# Side-Chain Recognition in a Minibinder for VapC

The target is the bacterial tRNA(fMet)-specific endonuclease VapC.

Target sequence: MGIVSRIAGRKAYLDVNVFIYALEGFPEFDGVLEELFAAIDKAAVKAVTSELSLAEALIKPFQTGNVQHQAVYDFAIRNRKAFEVVPVSRSILVEAARLCATTGLKLPDAIHVTTALQSGCSVFLTNDEGIKHPGLERILLSEFAKP

Starting binder sequence: MSEKEKELERLKRKMKGLLQFVEDALEDFPDNEDLKEQRRLLKEFLENADKENEEGMKKIVELKEEIEKQLEKTDDVIPRYLRFRVRRRREENQ

Predicted structure:
């Protein structure tokens, strides 16, 4: 079963590592990432991430002076018809803090989870086994890994 | 450096990065006319920004707006570009 079939028409939240793995290369994920990005390009999958993901992606390119990666992440993590990049609003910050207090999630993870929930996502695509919430089906990229 | 001068330097760095991205993408999509136009506009932007005069500053305001409109035409290129980078890495490893 491929990633598009697993998402089954639901809105999917993308953790920043989806973009990092695609650009910087993790060969075991190349197949699932190619399928996922093709589906977003065709609007067969609707995807969401946070503006926080842009900040997370830009740290290393700023540290290394890699202007190409800076441009690619800035361009890739933008609103488009099948892909929404959600601002980190005051409401998200308050609810993320509440989530940290009740679950022990680190604040960045809580911001991502809160953003997904408030955006109507029921799928959270990541490779972080520590991210869990009863309102989200966590799908691990490692479930689709191919040697 | 003034706040406006810092903002101009950030914009110049962004446009350099975009030019490097567009030139790399043209290796994979050499017939894409929108990428070719983006390359031309980005080069023109950087040339005018380097002049550091009033005429160049007026021109880069116009070019910034035109570049932003042109980037919207290739919004779907990023998913295809990432696919081609992945495929190229797989072929090189065989």
């Amino acid at each position: 079963m491929g990633i598009v079939s697993r998402i089954a028409g639901r809105k999917a939240y993308l953790d920043v590592n989806v973009f990092i793995y695609a650009l910087e290369g993790f060969p075991e994920f190349d197949g699932v990432l190619e399928e996922l990005f093709a589906a977003i390009d065709k609007a067969a999958v609707k995807a969401v991430t946070s503006e926080l993901s842009l900040a997370e992606a830009l740290i290393k390119p700023f540290q290394t002076g890699n202007v190409q990666h800076q441009a690619v992440y800035d361009f890739a993590i933008r609103n488009r018809k099948a892909f929404e990049v959600v601002p980190v609003s005051r409401s998200i910050l308050v609810e993320a803090a509440r989530l940290c207090a009740t679950t022990g999630l680190k604040l960045p993870d809580a911001i991502h989870v809160t953003t997904a929930l408030q955006s109507g996502c029921s799928v959270f695509l990541t490779n972080d086994e520590g991210i869990k919430h009863p309102g989200l089906e966590r799908i691990l990229l490692s479930e689709f890994a191919k040697p | 450096m003034s706040e406006k001068e810092k903002e101009l330097e950030r914009l110049k760095r962004k446009m350099k990065g975009l030019l490097q991205f567009v030139e790399d993408a043209l290796e994979d999509f050499p017939d894409n006319e929108d990428l070719k136009e983006q390359r031309r506009l980005l080069k023109e932007f950087l040339e005018n920004a380097d002049k550091e005069n009033e005429e160049g500053m007026k021109k880069i305001v116009e070019l910034k707006e035109e570049i932003e409109k042109q980037l919207e035409k290739t919004d779907d290129v990023i998913p295809r570009y990432l696919r081609f980078r992945v495929r190229r890495r797989r072929e090189e490893n065989q």

All structures and binding outcomes here are computed predictions, and none comes from an experiment.

## Helix 3 of the binder

The first design puts lysine in place of the binder's Arg80, whose contacts are unknown because the starting binder cannot be placed reliably on the target. On a quick pass, the mutation is predicted to help binding. A defined complex emerges, yet Lys80 holds no lasting contact in it, so the interface does not explain the gain. This design becomes the reference, the sequence on which further mutations are made and judged.

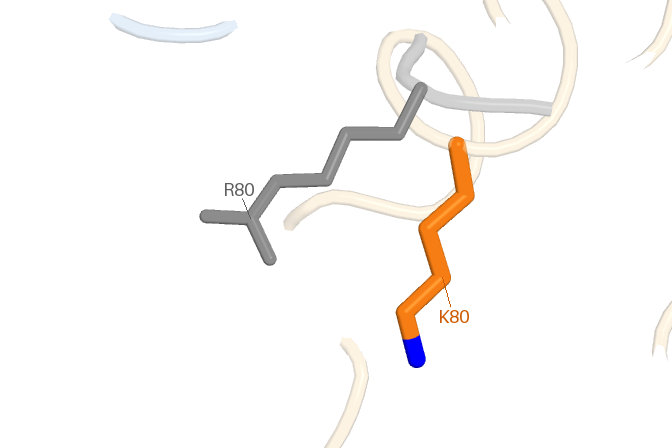
Lysine in place of Arg80, superposed, with the old side chain gray and the new one orange; target residues, blue in these close-ups, are too distant to appear. The close-ups each come from a single predicted structure, whose polar contacts are dashed; the discussion ignores those that don't recur across predictions.

Next comes methionine in place of the binder's Val86, which has no consistent partner on the target. Predicted binding strength is lower than for the reference. The binder's position becomes uncertain, and no lost contact of the valine accounts for this. Val86 stays.

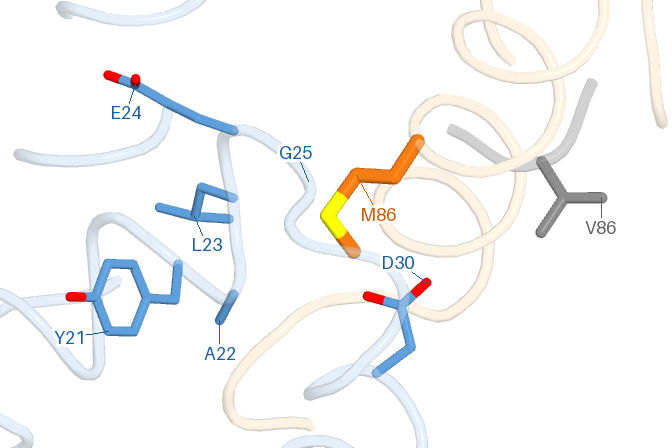
Methionine in place of Val86, overlaid on the reference, near target residues Ala22, Leu23 and Asp30.

Methionine in place of the binder's Gln20 is paired with arginine in place of Pro79. The glutamine grazes the target's Val67 and Gln68, while the proline rests on its Phe37. The pair is predicted to leave the binder less able to bind. No dependable complex forms, and either mutation could be responsible, so neither is kept.

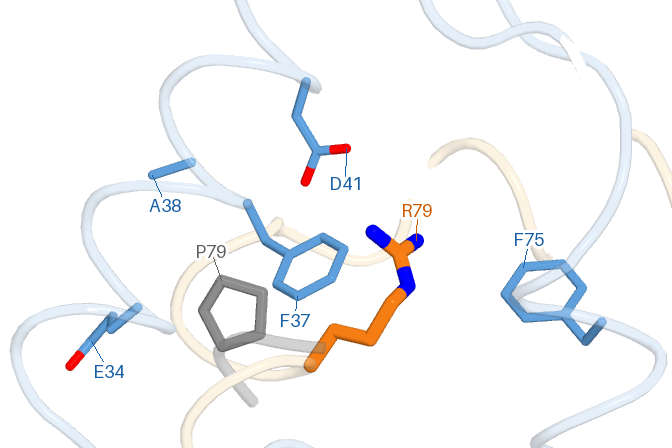
Arginine in place of Pro79, overlaid on the reference, near target residues Phe37, Asp41 and Phe75.

## Helix 1 and the neighboring contacts

Leucine goes in place of the binder's Lys14, which forms a salt bridge with the target's Asp74 but also lies near its positively charged Arg78. By the model's estimate, the variant probably binds worse. It has no settled orientation, suggesting that in this arrangement the salt bridge is worth more than relief from the repulsion. Lys14 stays.

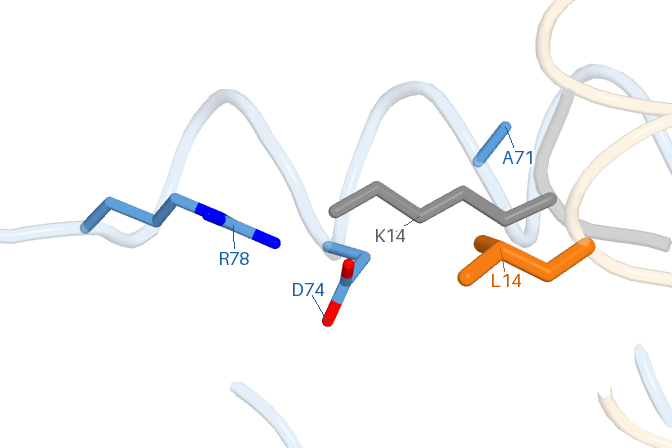
Leucine in place of Lys14, with target residues Ala71, Asp74 and Arg78.

Arginine in place of the binder's Pro79 is now tested alone, again replacing the ring that rests on the target's Phe37. At first look, it is predicted to hurt binding greatly. The complex loses definition, perhaps because a long, charged chain substitutes poorly for a compact, rigid residue in this setting. The reference is unchanged.

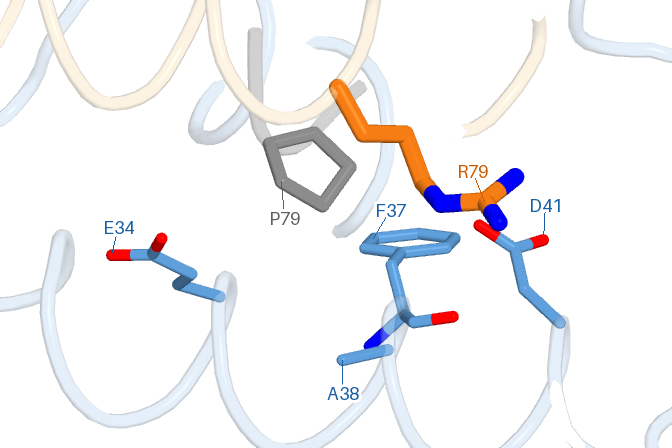
Arginine in place of Pro79, overlaid on the reference, with target residues Glu34, Phe37, Ala38 and Asp41.

The next design has glutamine in place of the binder's Arg13 and methionine in place of Gln20. Both old residues brush the target's Val67, and Gln20 also brushes its Gln68. Computed binding strength is higher than for the reference. Gln13 now lies against Val67 and Met20 against Gln68, and the whole binder shifts. Its Phe21 and Ile78 gain the target's Phe75, and Pro79 reaches the target's Asp41. The Lys14 salt bridge is lost, as are the contacts of binder Val77 with Phe75 and Ile78 with the target's Phe37. Uncharged side chains may sit more easily by Val67, though neither mutation can be credited alone. Both enter the reference.

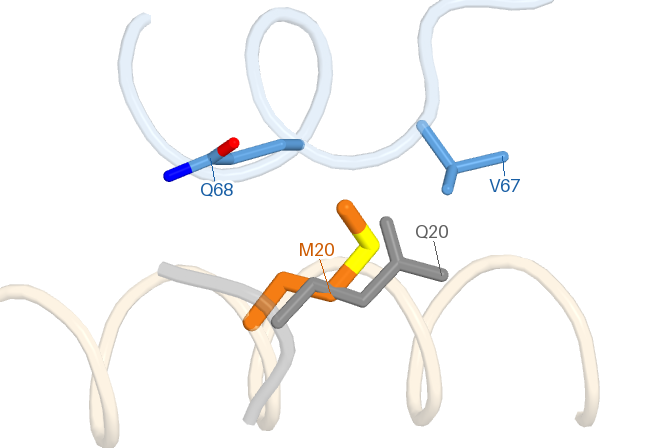
Methionine in place of Gln20, with target residues Val67 and Gln68.

## Around the target's Phe75 and Asp41

Three binder mutations come together: asparagine in place of Phe21, phenylalanine in place of Leu82 and lysine in place of Arg83. On the target, Phe21 covers Val72 and Phe75, Leu82 meets Ala22, Leu23 and Phe37, and Arg83 lies against Ala38 while forming a salt bridge with Asp41. The variant is expected to be far less able to bind. It cannot be placed reliably. Lost aromatic surface, crowding at position 82 or altered salt-bridge geometry could each contribute, and all three mutations are dropped.

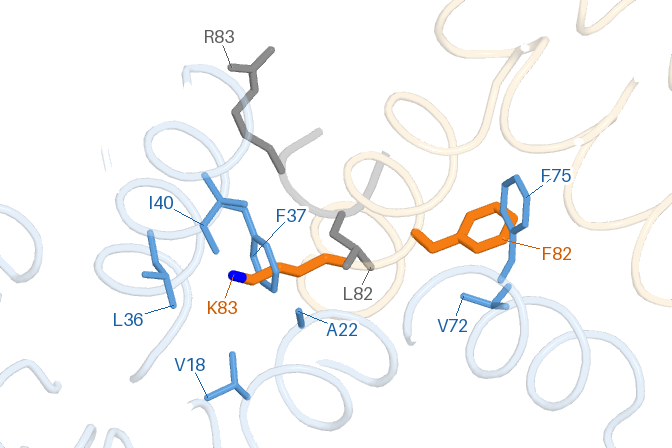
Phenylalanine in place of Leu82 and lysine in place of Arg83, overlaid on the reference, near target residues Ala22, Phe37 and Phe75.

Proline in place of the binder's Phe21 changes only the residue covering the target's Val72 and Phe75. In the prediction, it probably binds much worse. No clear binding mode remains. Proline offers far less nonpolar surface and also disrupts helical hydrogen bonding, so the cause may lie in the interface, the fold or both. Phe21 stays.

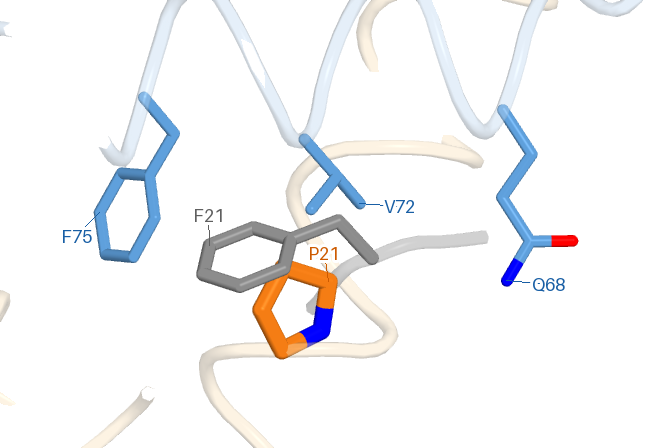
Proline in place of Phe21, with target residues Gln68, Val72 and Phe75.

Histidine in place of the same Phe21 is combined with arginine in place of the binder's Lys80, which now touches the target's Asp41. A quick assessment predicts that the pair hurts binding severely. The complex is again ill defined. Histidine is aromatic but smaller and more polar, and may suit the nonpolar patch poorly, although the return of Arg80 confounds that reading. Neither is retained.

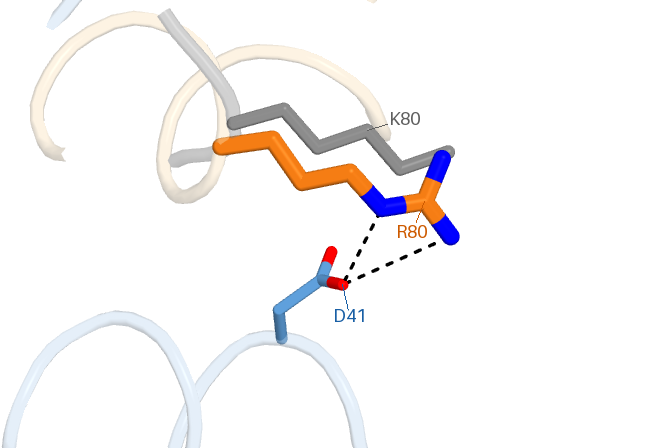
Arginine in place of Lys80, with the target's Asp41.

Another design has arginine in place of the binder's Gln13, methionine in place of Tyr81 and histidine in place of Arg83. On the target, Gln13 meets Val67, Tyr81 skims Leu23 and Gln68, and Arg83 engages Ala38 and Asp41. Modelled binding strength is lower than for the reference. No orientation stands out. Histidine, shorter and mostly neutral, would struggle to preserve the salt bridge, but its effect is not isolated. The reference stands.

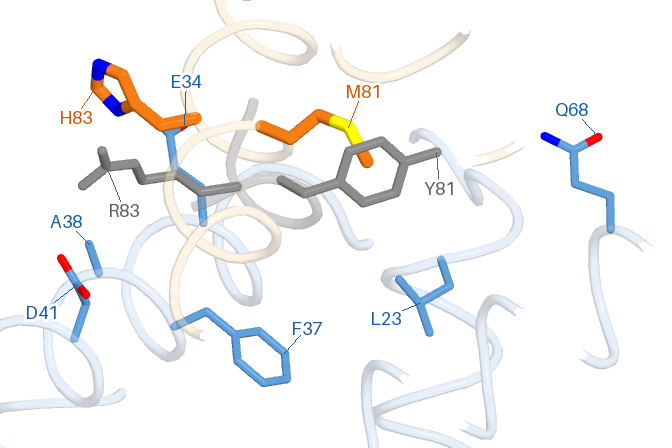
Histidine in place of Arg83 and methionine in place of Tyr81, near target residues Leu23, Asp41 and Gln68.

Leucine goes in place of the binder's Ile78, which touches the target's Phe75, Ala76 and Arg80. The mutation is predicted to leave the binder much better able to bind. Leu78 keeps only Phe75, but other residues adjust. Binder Leu18 moves from the target's Ala71 to Phe75, Phe21 gains Ala71, and Leu82 gains the target's Phe19. Binder Asp75 loses a backbone hydrogen bond to the target's Arg80, and Pro79 leaves Asp41. Leucine branches farther from the backbone than isoleucine and favors helices, which may let the surrounding nonpolar groups fit better. It joins the reference.

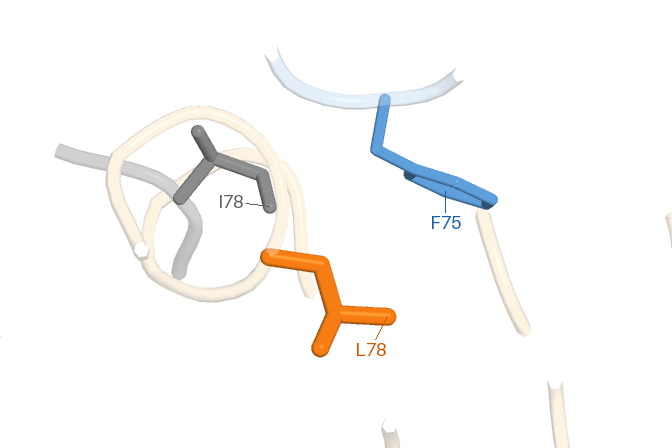
Leucine in place of Ile78, superposed, with the target's Phe75.

## Along helix 3, between the target's Phe75 and Glu34

Lysine in place of the binder's Arg85 alters a residue that only grazes the target's Ala22. The variant probably binds much worse, according to the model. Lys85 grazes the target's Leu23 instead, and binder Arg83 no longer rests against Asp41. Such marginal contacts at position 85 hardly explain so large an effect, which may be indirect. Arg85 stays.

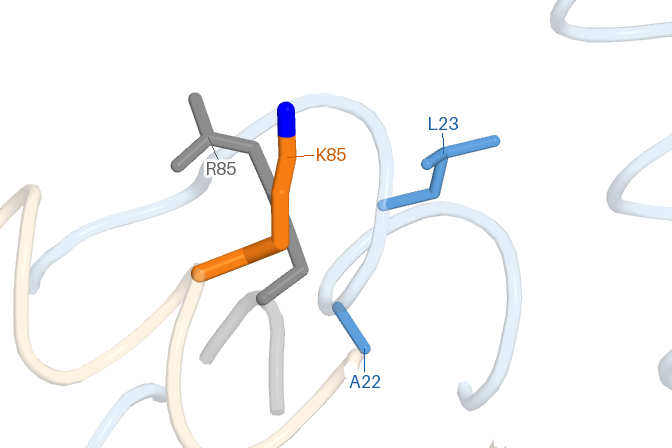
Lysine in place of Arg85, with target residues Ala22 and Leu23.

Glutamate in place of the binder's Met20, which lies on the target's Gln68, accompanies isoleucine in place of Leu78, which lies on its Phe75. On a quick pass, these are predicted to hurt binding greatly. Glu20 still meets Gln68, and Ile78 touches Phe75 and Ala76. The binder's Phe21 loses the target's Ala71, and Leu82 loses its Phe19 and Val72. This partly undoes the adjustment seen with leucine, pointing to position 78, though the new charge may also matter. Both are discarded.

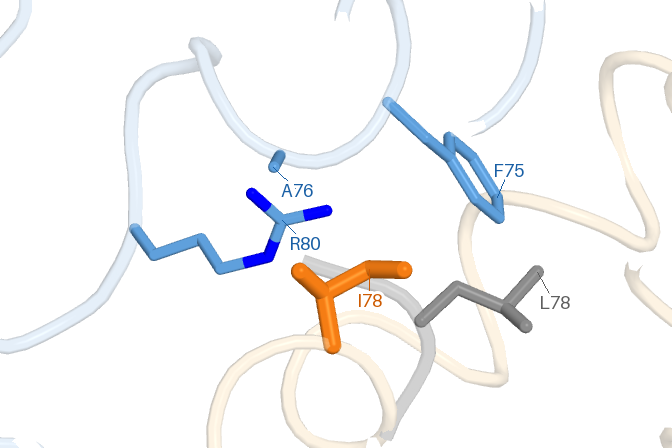
Isoleucine in place of Leu78, superposed, with target residues Phe75, Ala76 and Arg80.

The same binder contacts with Gln68 and Phe75 are varied again, with serine in place of Met20 and phenylalanine in place of Leu78. Predicted binding strength is far below that of the reference. Ser20 hydrogen-bonds to Gln68, while Phe78 leaves Phe75 for the target's Phe19, Phe37, Ala76 and Arg80. Binder Leu82, Arg83 and Arg90 lose contact with the target's Val72, Asp41 and Glu34, respectively. The larger ring may displace helix 3, but serine's share is unknown. Neither is kept.

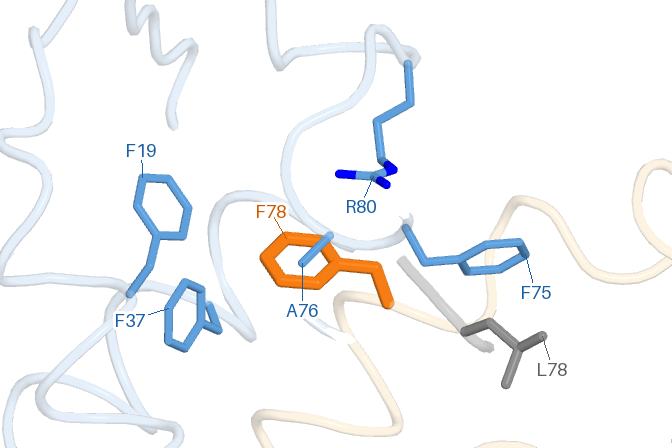
Phenylalanine in place of Leu78, superposed, with target residues Phe19, Phe37, Phe75, Ala76 and Arg80.

Methionine in place of the binder's Val86 returns, now that the valine touches the target's Ala22, Asp30 and Glu34. The variant is expected to be much less able to bind. Met86 trades Ala22 for the target's Leu33. Farther away, binder Leu18, Phe21 and Lys80 lose the target's Phe75, Ala71 and Asp41, respectively. In this background, the longer chain may fit only by disturbing the rest of the interface. Val86 stays.

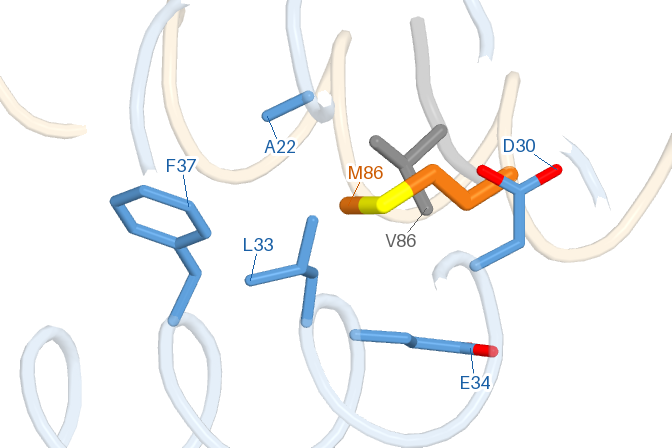
Methionine in place of Val86, with target residues Ala22, Asp30, Leu33 and Glu34.

The next design has glutamine in place of the binder's Met20, valine in place of Arg85 and tryptophan in place of Arg87. The old residues touch the target's Gln68, Ala22 (lightly) and Glu34, in that order. The computed result is that it probably binds far worse. Its placement becomes unreliable. Removing positive charge near an acidic surface is a plausible cause, but the mutations cannot be separated. None is carried forward.

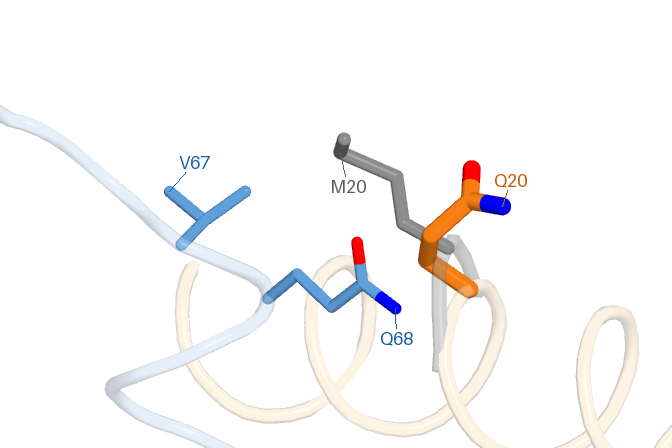
Glutamine in place of Met20, with target residues Val67 and Gln68.

Lysine in place of the binder's Glu5, which has no regular target partner, comes with aspartate in place of Pro79, which skims the target's Phe75, Ala76 and Arg80. At first look, the pair is predicted to hurt binding severely. Lys5 also stays clear of the target. Asp79 forms a salt bridge with Arg80, but binder Arg90 loses its contact with the target's Glu34. A new ion pair thus need not improve the whole interface. The reference is unchanged.

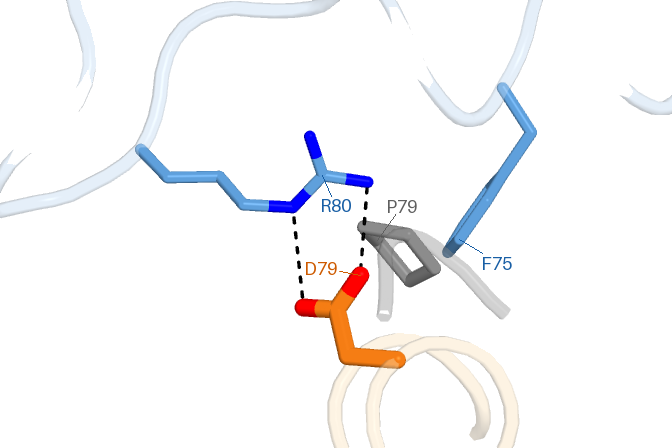
Aspartate in place of Pro79, with target residues Phe75 and Arg80.

Arginine in place of the binder's Pro79, lysine in place of Arg85 and methionine in place of Val86 are then combined. On the target, Pro79 skims Phe75, Ala76 and Arg80, Arg85 grazes Ala22, and Val86 meets Ala22, Asp30 and Glu34. Predicted binding strength is higher than for the reference. Arg79 lies along the target's Asp41, Phe75 and Arg80 and hydrogen-bonds to the Phe75 backbone, despite the like charge of Arg80. Lys85 has no lasting contact, and Met86 adds Leu33 while keeping Ala22. Binder Asp24 gains a hydrogen bond to Gln68, and Asp75 and Leu82 gain Phe75, while Leu18, Phe21 and Lys80 give up the contacts also lost with Met86 alone. Each mutation lowered predicted binding by itself, although Arg79 was tested on an earlier reference, so their value appears to depend on context. All three are kept.

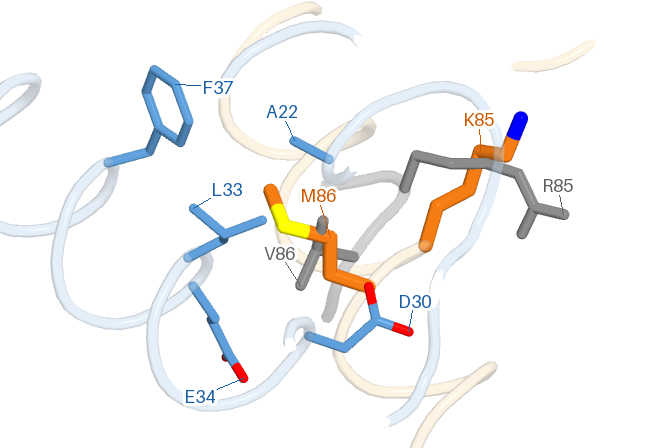
Methionine in place of Val86 and lysine in place of Arg85, with target residues Ala22, Asp30, Leu33 and Glu34.

## The interface as a whole

This last design is the best overall, with a confidently modelled interface and far better predicted binding than the start. It carries Gln13, Met20, Leu78, Arg79, Lys80, Lys85 and Met86.

Final binder sequence: MSEKEKELERLKQKMKGLLMFVEDALEDFPDNEDLKEQRRLLKEFLENADKENEEGMKKIVELKEEIEKQLEKTDDVLRKYLRFKMRRRREENQ

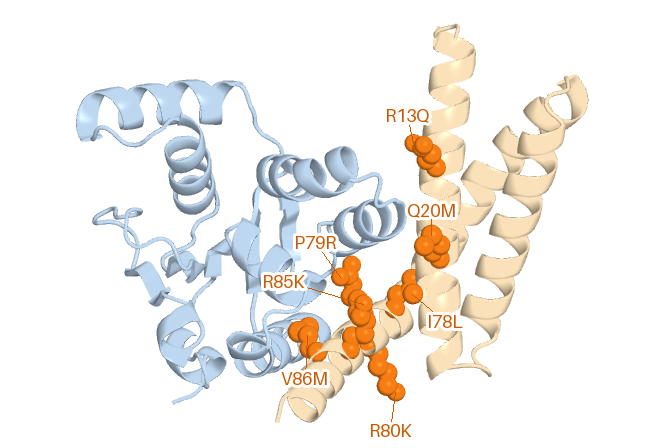
The final complex, with the target pale blue, the binder pale orange and side chains that differ from the start as orange spheres.

The predictions favor nonpolar cover for the target's Phe75, supplied by binder Phe21, Leu71, Leu78 and Leu82. Position 21 does best as phenylalanine among the residues tried, and leucine in place of isoleucine at 78 is the clearest single gain. Beside this patch, uncharged Gln13 and Met20 lie against the target's Val67 and Gln68, with Asp24 adding a hydrogen bond.

They also favor arginines along helix 3 facing the target's acidic residues. Binder Arg83 pairs with Asp41, Arg89 with Asp30 and Arg90 with Glu34, which Arg87 also touches. Arg79 and Met86 extend this surface, but are favored only as introduced together with Lys85.

The predictions argue against proline or polar residues at binder position 21, isoleucine or phenylalanine at 78, aspartate at 79, and replacing Arg83, although much of that evidence comes from combined mutations. They favor a fit that preserves both the nonpolar cluster and the charged contacts over an added local bond that costs contacts elsewhere.